# Shaping a nanobody against RADIALIS

RADIALIS is a small MYB-like protein from flowering plants, known for its role in flower symmetry.

Target sequence: MASNSISSSSWTTKQNKQFEKALAVYDKDTPDRWQNIARAVGGKSAEEVKRHYEILVEDLNRIESG

Starting nanobody: QVQLVESGGGLVQAGGSLRLSCGASGTSGIPFYMGWYRQASGKQRELVASIFFLGETKYADSVKGRFTISRDNAKNTVYLQMNSLKPEDTAVYYCKARTLIDLERYAYWGQGTQVTVSS

Backbone model:
Amino acid sequence: MASNSISSSSWTTKQNKQFEKALAVYDKDTPDRWQNIARAVGGKSAEEVKRHYEILVEDLNRIESG
Amino acid sequence: QVQLVESGGGLVQAGGSLRLSCGASGTSGIPFYMGWYRQASGKQRELVASIFFLGETKYADSVKGRFTISRDNAKNTVYLQMNSLKPEDTAVYYCKARTLIDLERYAYWGQGTQVTVSS
């Protein structure tokens, strides 16, 4: 069972699965996209979810540009 | 786990157009990252275009303005529209994907599709 404690900043496998699924559902650029994704993921705020996405994009761009 | 199938390659005259498709299976949606890479004979494989799940794109300078990457989440498919093709675009084009459900973020590759541009 994944912890929703405020002290946890890491993303669990379950949270990442929910994040990817929620991205597919909320795939429009709407004002409440990140809030909706956060609600689906659980244990993360809208700001944390948006930052997670941005960090992943930065990380993968670094890896792929090599 | 993730399988990628490319299609749409072929022989085309310079100035012509082709549209490559990459269908992803083994996941519930389009992977977080999809990219098109190409390898011409005697050269290293190079990034052509990439797209992230929410539509952020990046292009190699050599194809900017001529190639467009896009995706269709409903069809779990990523496309590369190639216009104004030149003989130097001749290469095997590979689809690459990365998912978030693998803790290690393994890259998955398709088998490639040949694009040949004749002068």

The site is mostly helical. It includes the target's hydrophobic Leu23, Leu56, Val57 and Leu60, its aromatic Trp34 and Tyr53, and its charged Lys17, Glu20 and Glu64.

Every structure and binding outcome here is computed, not measured. Each mutant carries one nanobody edit and is compared with the parent sequence, the best design so far. Numbering runs sequentially along each chain, not by an antibody scheme.

## CDR1 and CDR2 against the helices

We begin with phenylalanine 32 to serine. This CDR1 ring rests on the target's Tyr53, Leu56, Val57 and Leu60. The model expects binding to fall. The mutant has no reliable pose, but a small polar side chain probably leaves that hydrophobic patch uncovered.

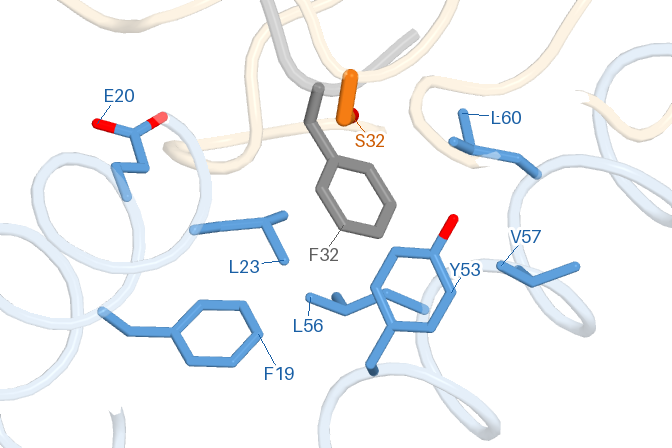
Phenylalanine 32 to serine near the target's Tyr53, Leu56, Val57 and Leu60, with the old side chain gray, the new one orange and target residues blue. Each close-up shows one of several predicted models, with close polar atoms joined by dashes; a bond that most other predictions lack is treated as absent in the text.

Leucine 54 to valine edits a CDR2 residue that touches the target's Leu23, Arg33, Trp34 and Tyr53, and hydrogen-bonds to Tyr53 through the backbone. The predicted outcome is a loss. Valine touches only the target's Asp27, and the nanobody's Phe32 and Glu56 also lose contacts. It likely lacks leucine's reach.

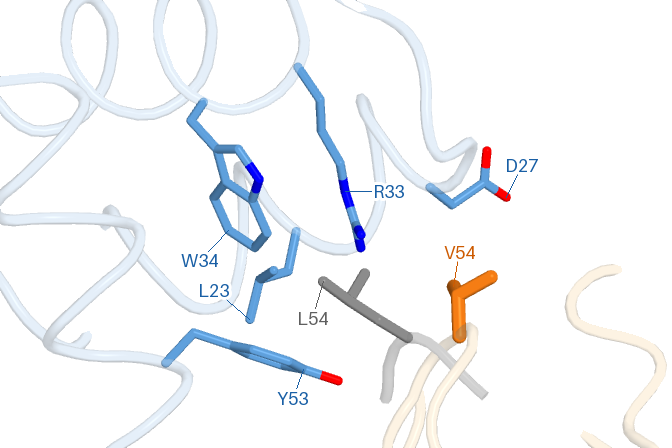
Leucine 54 to valine beside the target's Leu23, Asp27, Arg33, Trp34 and Tyr53.

Tyrosine 33 to isoleucine replaces a CDR1 ring lying against the target's Glu64. Our model suggests this hinders recognition. No dependable pose emerges, so we can only guess that the ring's flat face is missed.

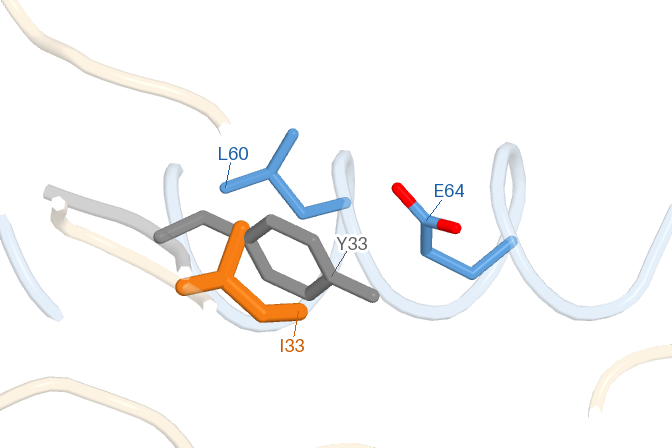
Tyrosine 33 to isoleucine near the target's Leu60 and Glu64.

Tyrosine 33 to aspartate puts an acid at that same Glu64 contact. The predicted interface is far worse than the parent's. The pose is again uncertain, though repulsion from the target's glutamate could compound the loss of the ring.

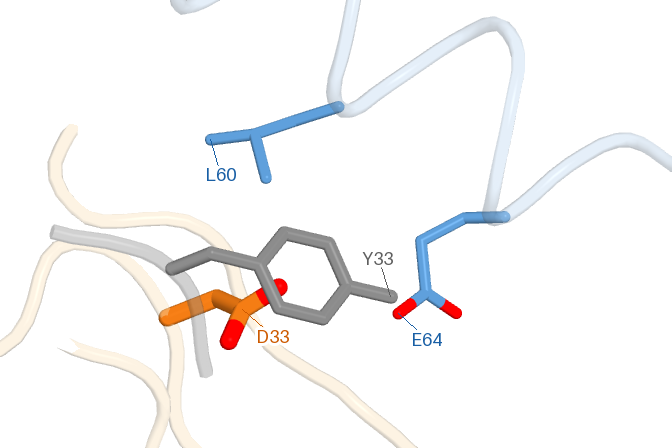
Tyrosine 33 to aspartate near the target's Leu60 and Glu64.

Tyrosine 33 to glutamate offers a longer acid there. The model expects binding to fall sharply and cannot place the mutant with confidence. Extra length apparently does nothing to ease the charge mismatch.

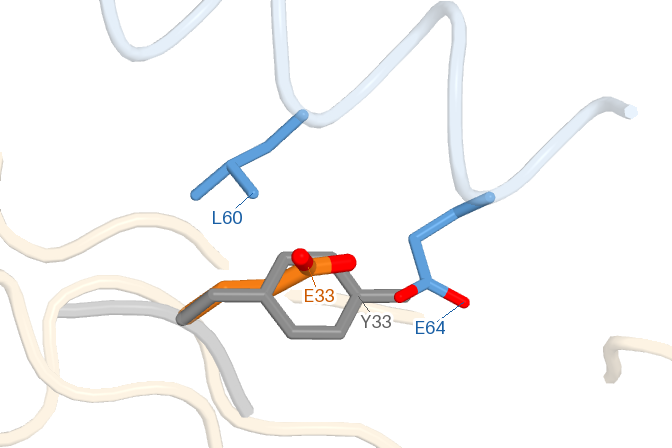
Tyrosine 33 to glutamate, laid onto the parent's pose, near the target's Leu60 and Glu64.

Phenylalanine 52 to methionine changes a CDR2 contact with the target's Val57, Leu60 and Asn61. The computed outcome is a gain, and this mutant becomes the parent sequence. Methionine keeps Val57 and Leu60 but drops Asn61, while the nanobody's Leu54 adds the target's Asp27. A flexible hydrophobic chain may let the loop settle more snugly.

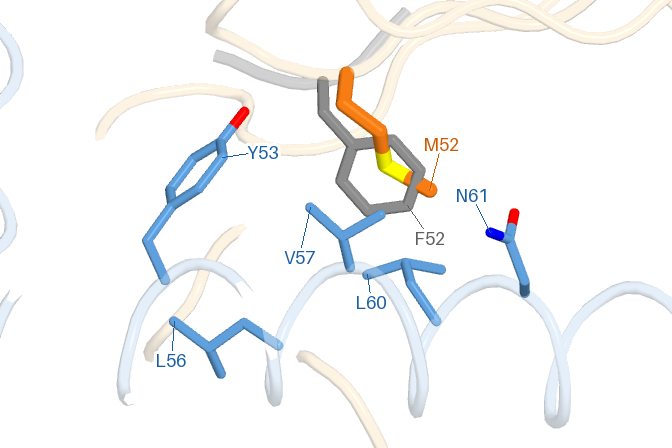
Phenylalanine 52 to methionine beside the target's Val57, Leu60 and Asn61.

## CDR3 and the neighboring CDR2 contact

Leucine 103 to glycine removes a CDR3 side chain that leans on the target's Leu60. Our model suggests this greatly enhances recognition, so the edit joins Met52 in the parent sequence.

The nanobody's Gly103 and Asp102 now make backbone hydrogen bonds to the target's Glu20, while its Ile30 loses one. Asp102 also meets the target's Thr13 and Lys17. Glycine's backbone freedom probably lets the loop turn toward this helix.

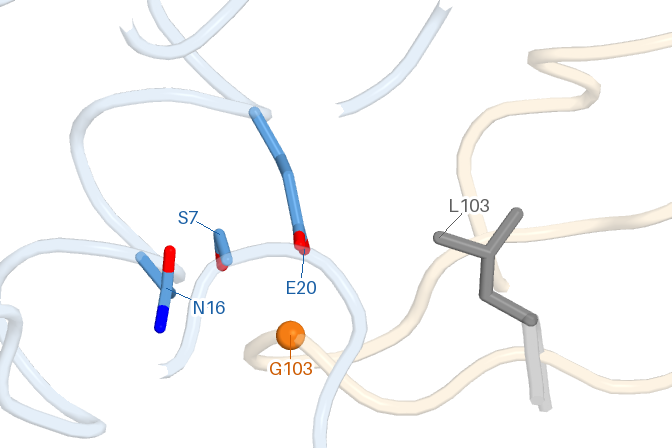
Leucine 103 to glycine, with the old binder laid onto the new pose, near the target's Asn16 and Glu20.

Leucine 54 to isoleucine revisits the CDR2 residue nestled among the target's Leu23, Asp27, Arg33, Trp34 and Tyr53. The modelled interface is far worse than the parent's. The pose shifts, isoleucine retains only Tyr53, and the nanobody's Asp102 leaves the target's Thr13 and Lys17. Isoleucine and valine both branch next to the backbone, a shape that seems to fit poorly here.

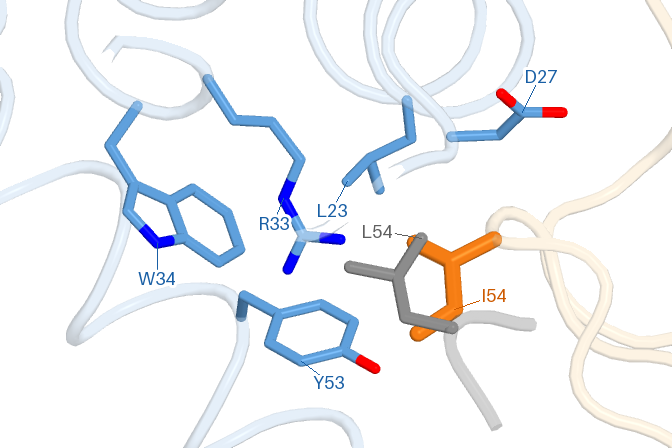
Leucine 54 to isoleucine beside the target's Leu23, Asp27, Arg33, Trp34 and Tyr53.

Glutamate 104 to tryptophan alters a CDR3 residue that only grazes the target's Ser5. The model expects a steep fall in binding. Tryptophan reaches the target's Leu56 and Leu60, but the nanobody's Asp102 loses the target's Thr13. Accommodating the ring may pull the loop out of place.

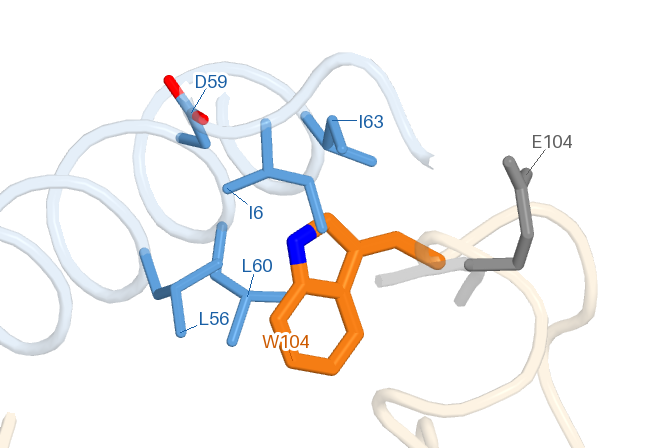
Glutamate 104 to tryptophan, with the old binder laid onto the new pose, near the target's Leu56 and Leu60.

Glycine 103 to threonine adds a side chain where the backbone bonds to the target's Glu20. The predicted outcome is a large loss. Threonine makes no lasting contact, and the nanobody's Asp102 loses the target's Thr13, Lys17 and Glu20. As with leucine, a side chain here seems to obstruct the turn that glycine allows.

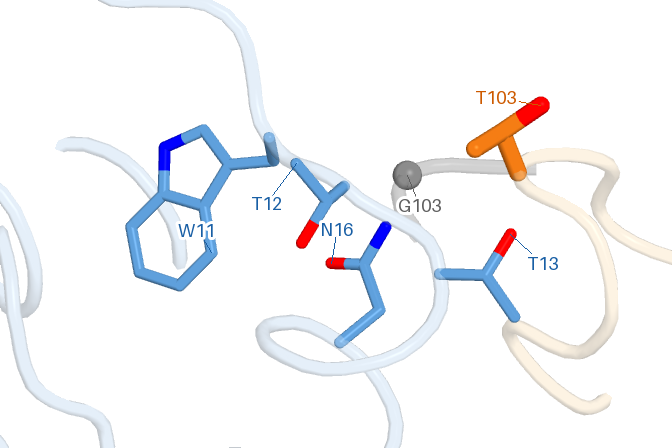
Glycine 103 to threonine, with the old binder laid onto the new pose, near the target's Thr13 and Asn16.

## Around the target's Leu56 and Leu60

Phenylalanine 32 to tyrosine adds a hydroxyl to a ring now touching the target's Leu23, Tyr53, Leu56, Val57 and Leu60. Our model suggests this strongly hinders recognition. Tyrosine keeps only Leu56, and the nanobody's Ile30, Leu54 and Lys96 lose contacts too. The patch probably has neither room nor a partner for the hydroxyl.

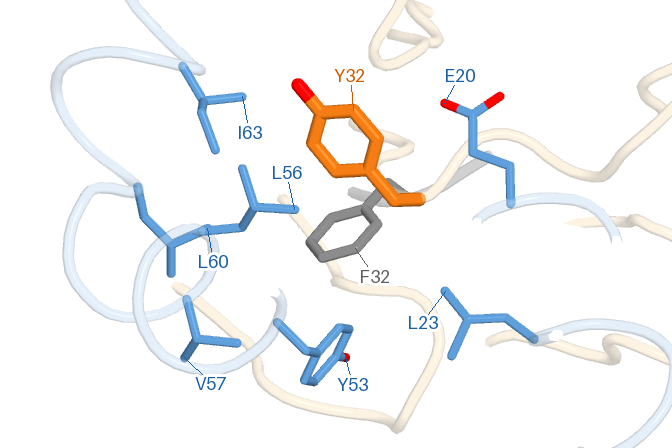
Phenylalanine 32 to tyrosine among the target's Leu23, Tyr53, Leu56, Val57 and Leu60.

Arginine 105 to tryptophan changes a CDR3 residue resting on the target's Ile6. The predicted interface is worse than the parent's. Tryptophan lands on the target's Leu56 and Leu60. The nanobody's Phe53 gains the target's Asp27, while its Ile30 loses Glu20. These mixed changes do not clearly explain the result.

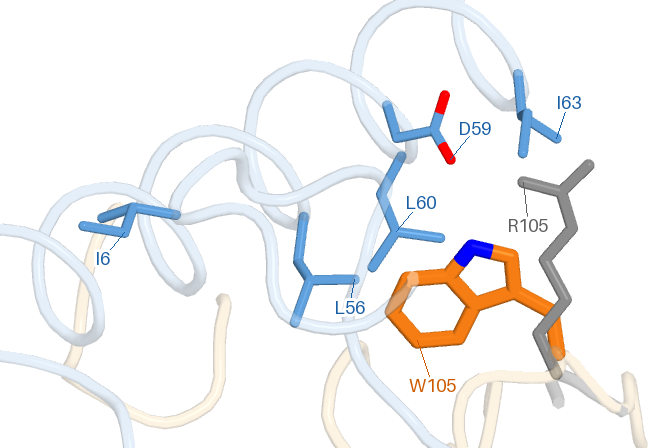
Arginine 105 to tryptophan near the target's Ile6, Leu56 and Leu60.

Phenylalanine 32 to tryptophan enlarges the ring on the target's hydrophobic patch. The model expects binding to drop steeply. Tryptophan holds only the target's Leu60, and the nanobody's Asp102 loses its contacts with Thr13, Lys17 and Glu20 on the target. Taken with serine and tyrosine, this suggests a nonpolar space sized for phenylalanine.

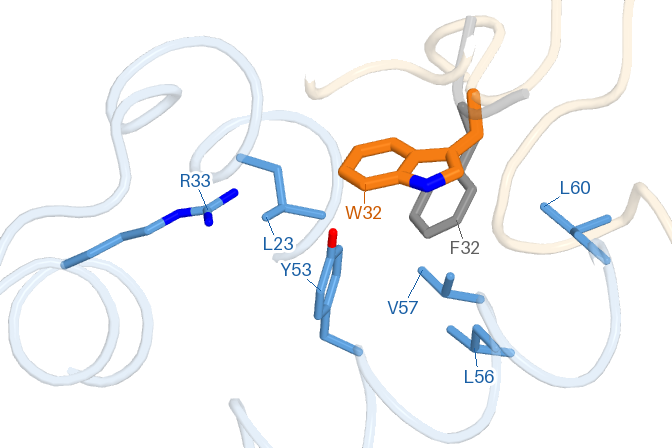
Phenylalanine 32 to tryptophan among the target's Leu23, Tyr53, Leu56, Val57 and Leu60.

## Around the target's Glu64

Tyrosine 33 to histidine puts a smaller ring where tyrosine now touches the target's Leu60 and Glu64. The computed outcome is a large loss. Histidine touches both as well, so the contacts leave the drop unexplained. Tyrosine's broader ring may matter, since every replacement tried lacks it.

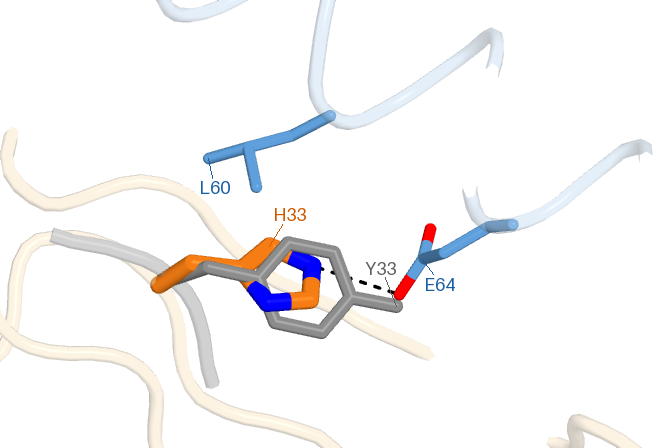
Tyrosine 33 to histidine beside the target's Leu60 and Glu64.

Arginine 98 to tyrosine replaces a CDR3 salt bridge to the target's Glu64. Our model suggests this enhances recognition, and the edit enters the parent sequence. Tyrosine touches and hydrogen-bonds to Glu64 while also covering the target's Leu60. That added packing likely outweighs the lost charge, especially as the nanobody's Lys96 still pairs with Glu64.

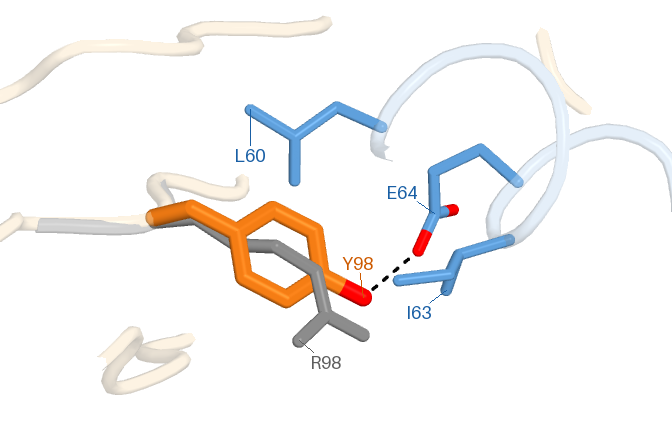
Arginine 98 to tyrosine beside the target's Leu60, Ile63 and Glu64.

Tyrosine 98 to isoleucine swaps that ring on the target's Leu60 and Glu64 for an aliphatic chain. The predicted interface is about equal to the parent's, so tyrosine stays. Isoleucine touches both residues without the hydrogen bond, suggesting that packing matters more here than polar bonding.

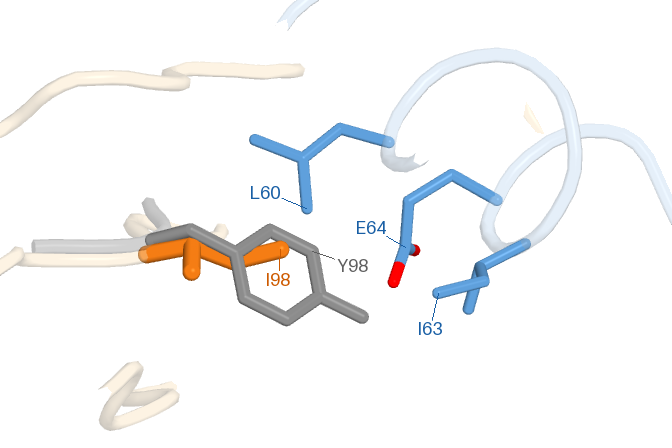
Tyrosine 98 to isoleucine beside the target's Leu60, Ile63 and Glu64.

## What the target wants

The best design carries phenylalanine 52 to methionine, leucine 103 to glycine and arginine 98 to tyrosine. It is predicted to bind far better than the starting nanobody, with a confidently modelled interface.

Final nanobody: QVQLVESGGGLVQAGGSLRLSCGASGTSGIPFYMGWYRQASGKQRELVASIMFLGETKYADSVKGRFTISRDNAKNTVYLQMNSLKPEDTAVYYCKAYTLIDGERYAYWGQGTQVTVSS

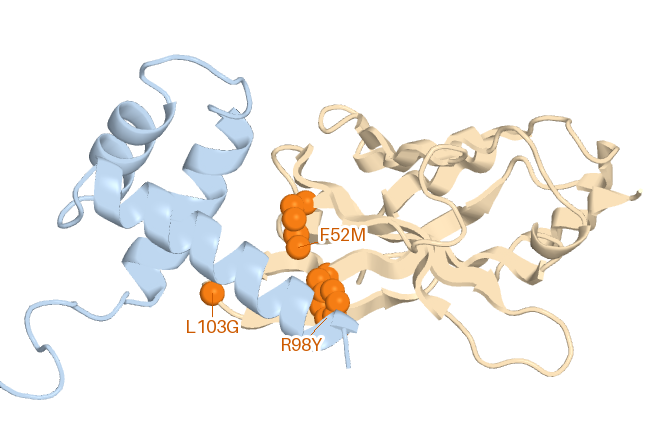
The whole final complex, with the target pale blue, the nanobody pale orange and side chains that differ from the start as orange spheres.

The predictions favor closely fitted hydrophobic side chains over the target's Leu23, Tyr53, Leu56, Val57 and Leu60. On the nanobody, that means phenylalanine at 32, flexible methionine at 52 and leucine at 54. Near the target's Leu60 and Glu64, they favor tyrosine at nanobody position 33 and tyrosine or isoleucine at 98. The nanobody's Tyr37 and Lys96, both unedited, supply polar partners for Glu64. Glycine at 103 appears to bring the CDR3 backbone to the target's Glu20, and the nanobody's Asp102 into a salt bridge with the target's Lys17.

The same predictions argue against smaller, larger or more polar residues at nanobody position 32, replacing the tyrosine at 33 (especially with an acid or histidine), branching next to the backbone at 54, and a side chain at 103. They also disfavor tryptophan at 104 or 105, even though it reaches the target's hydrophobic patch.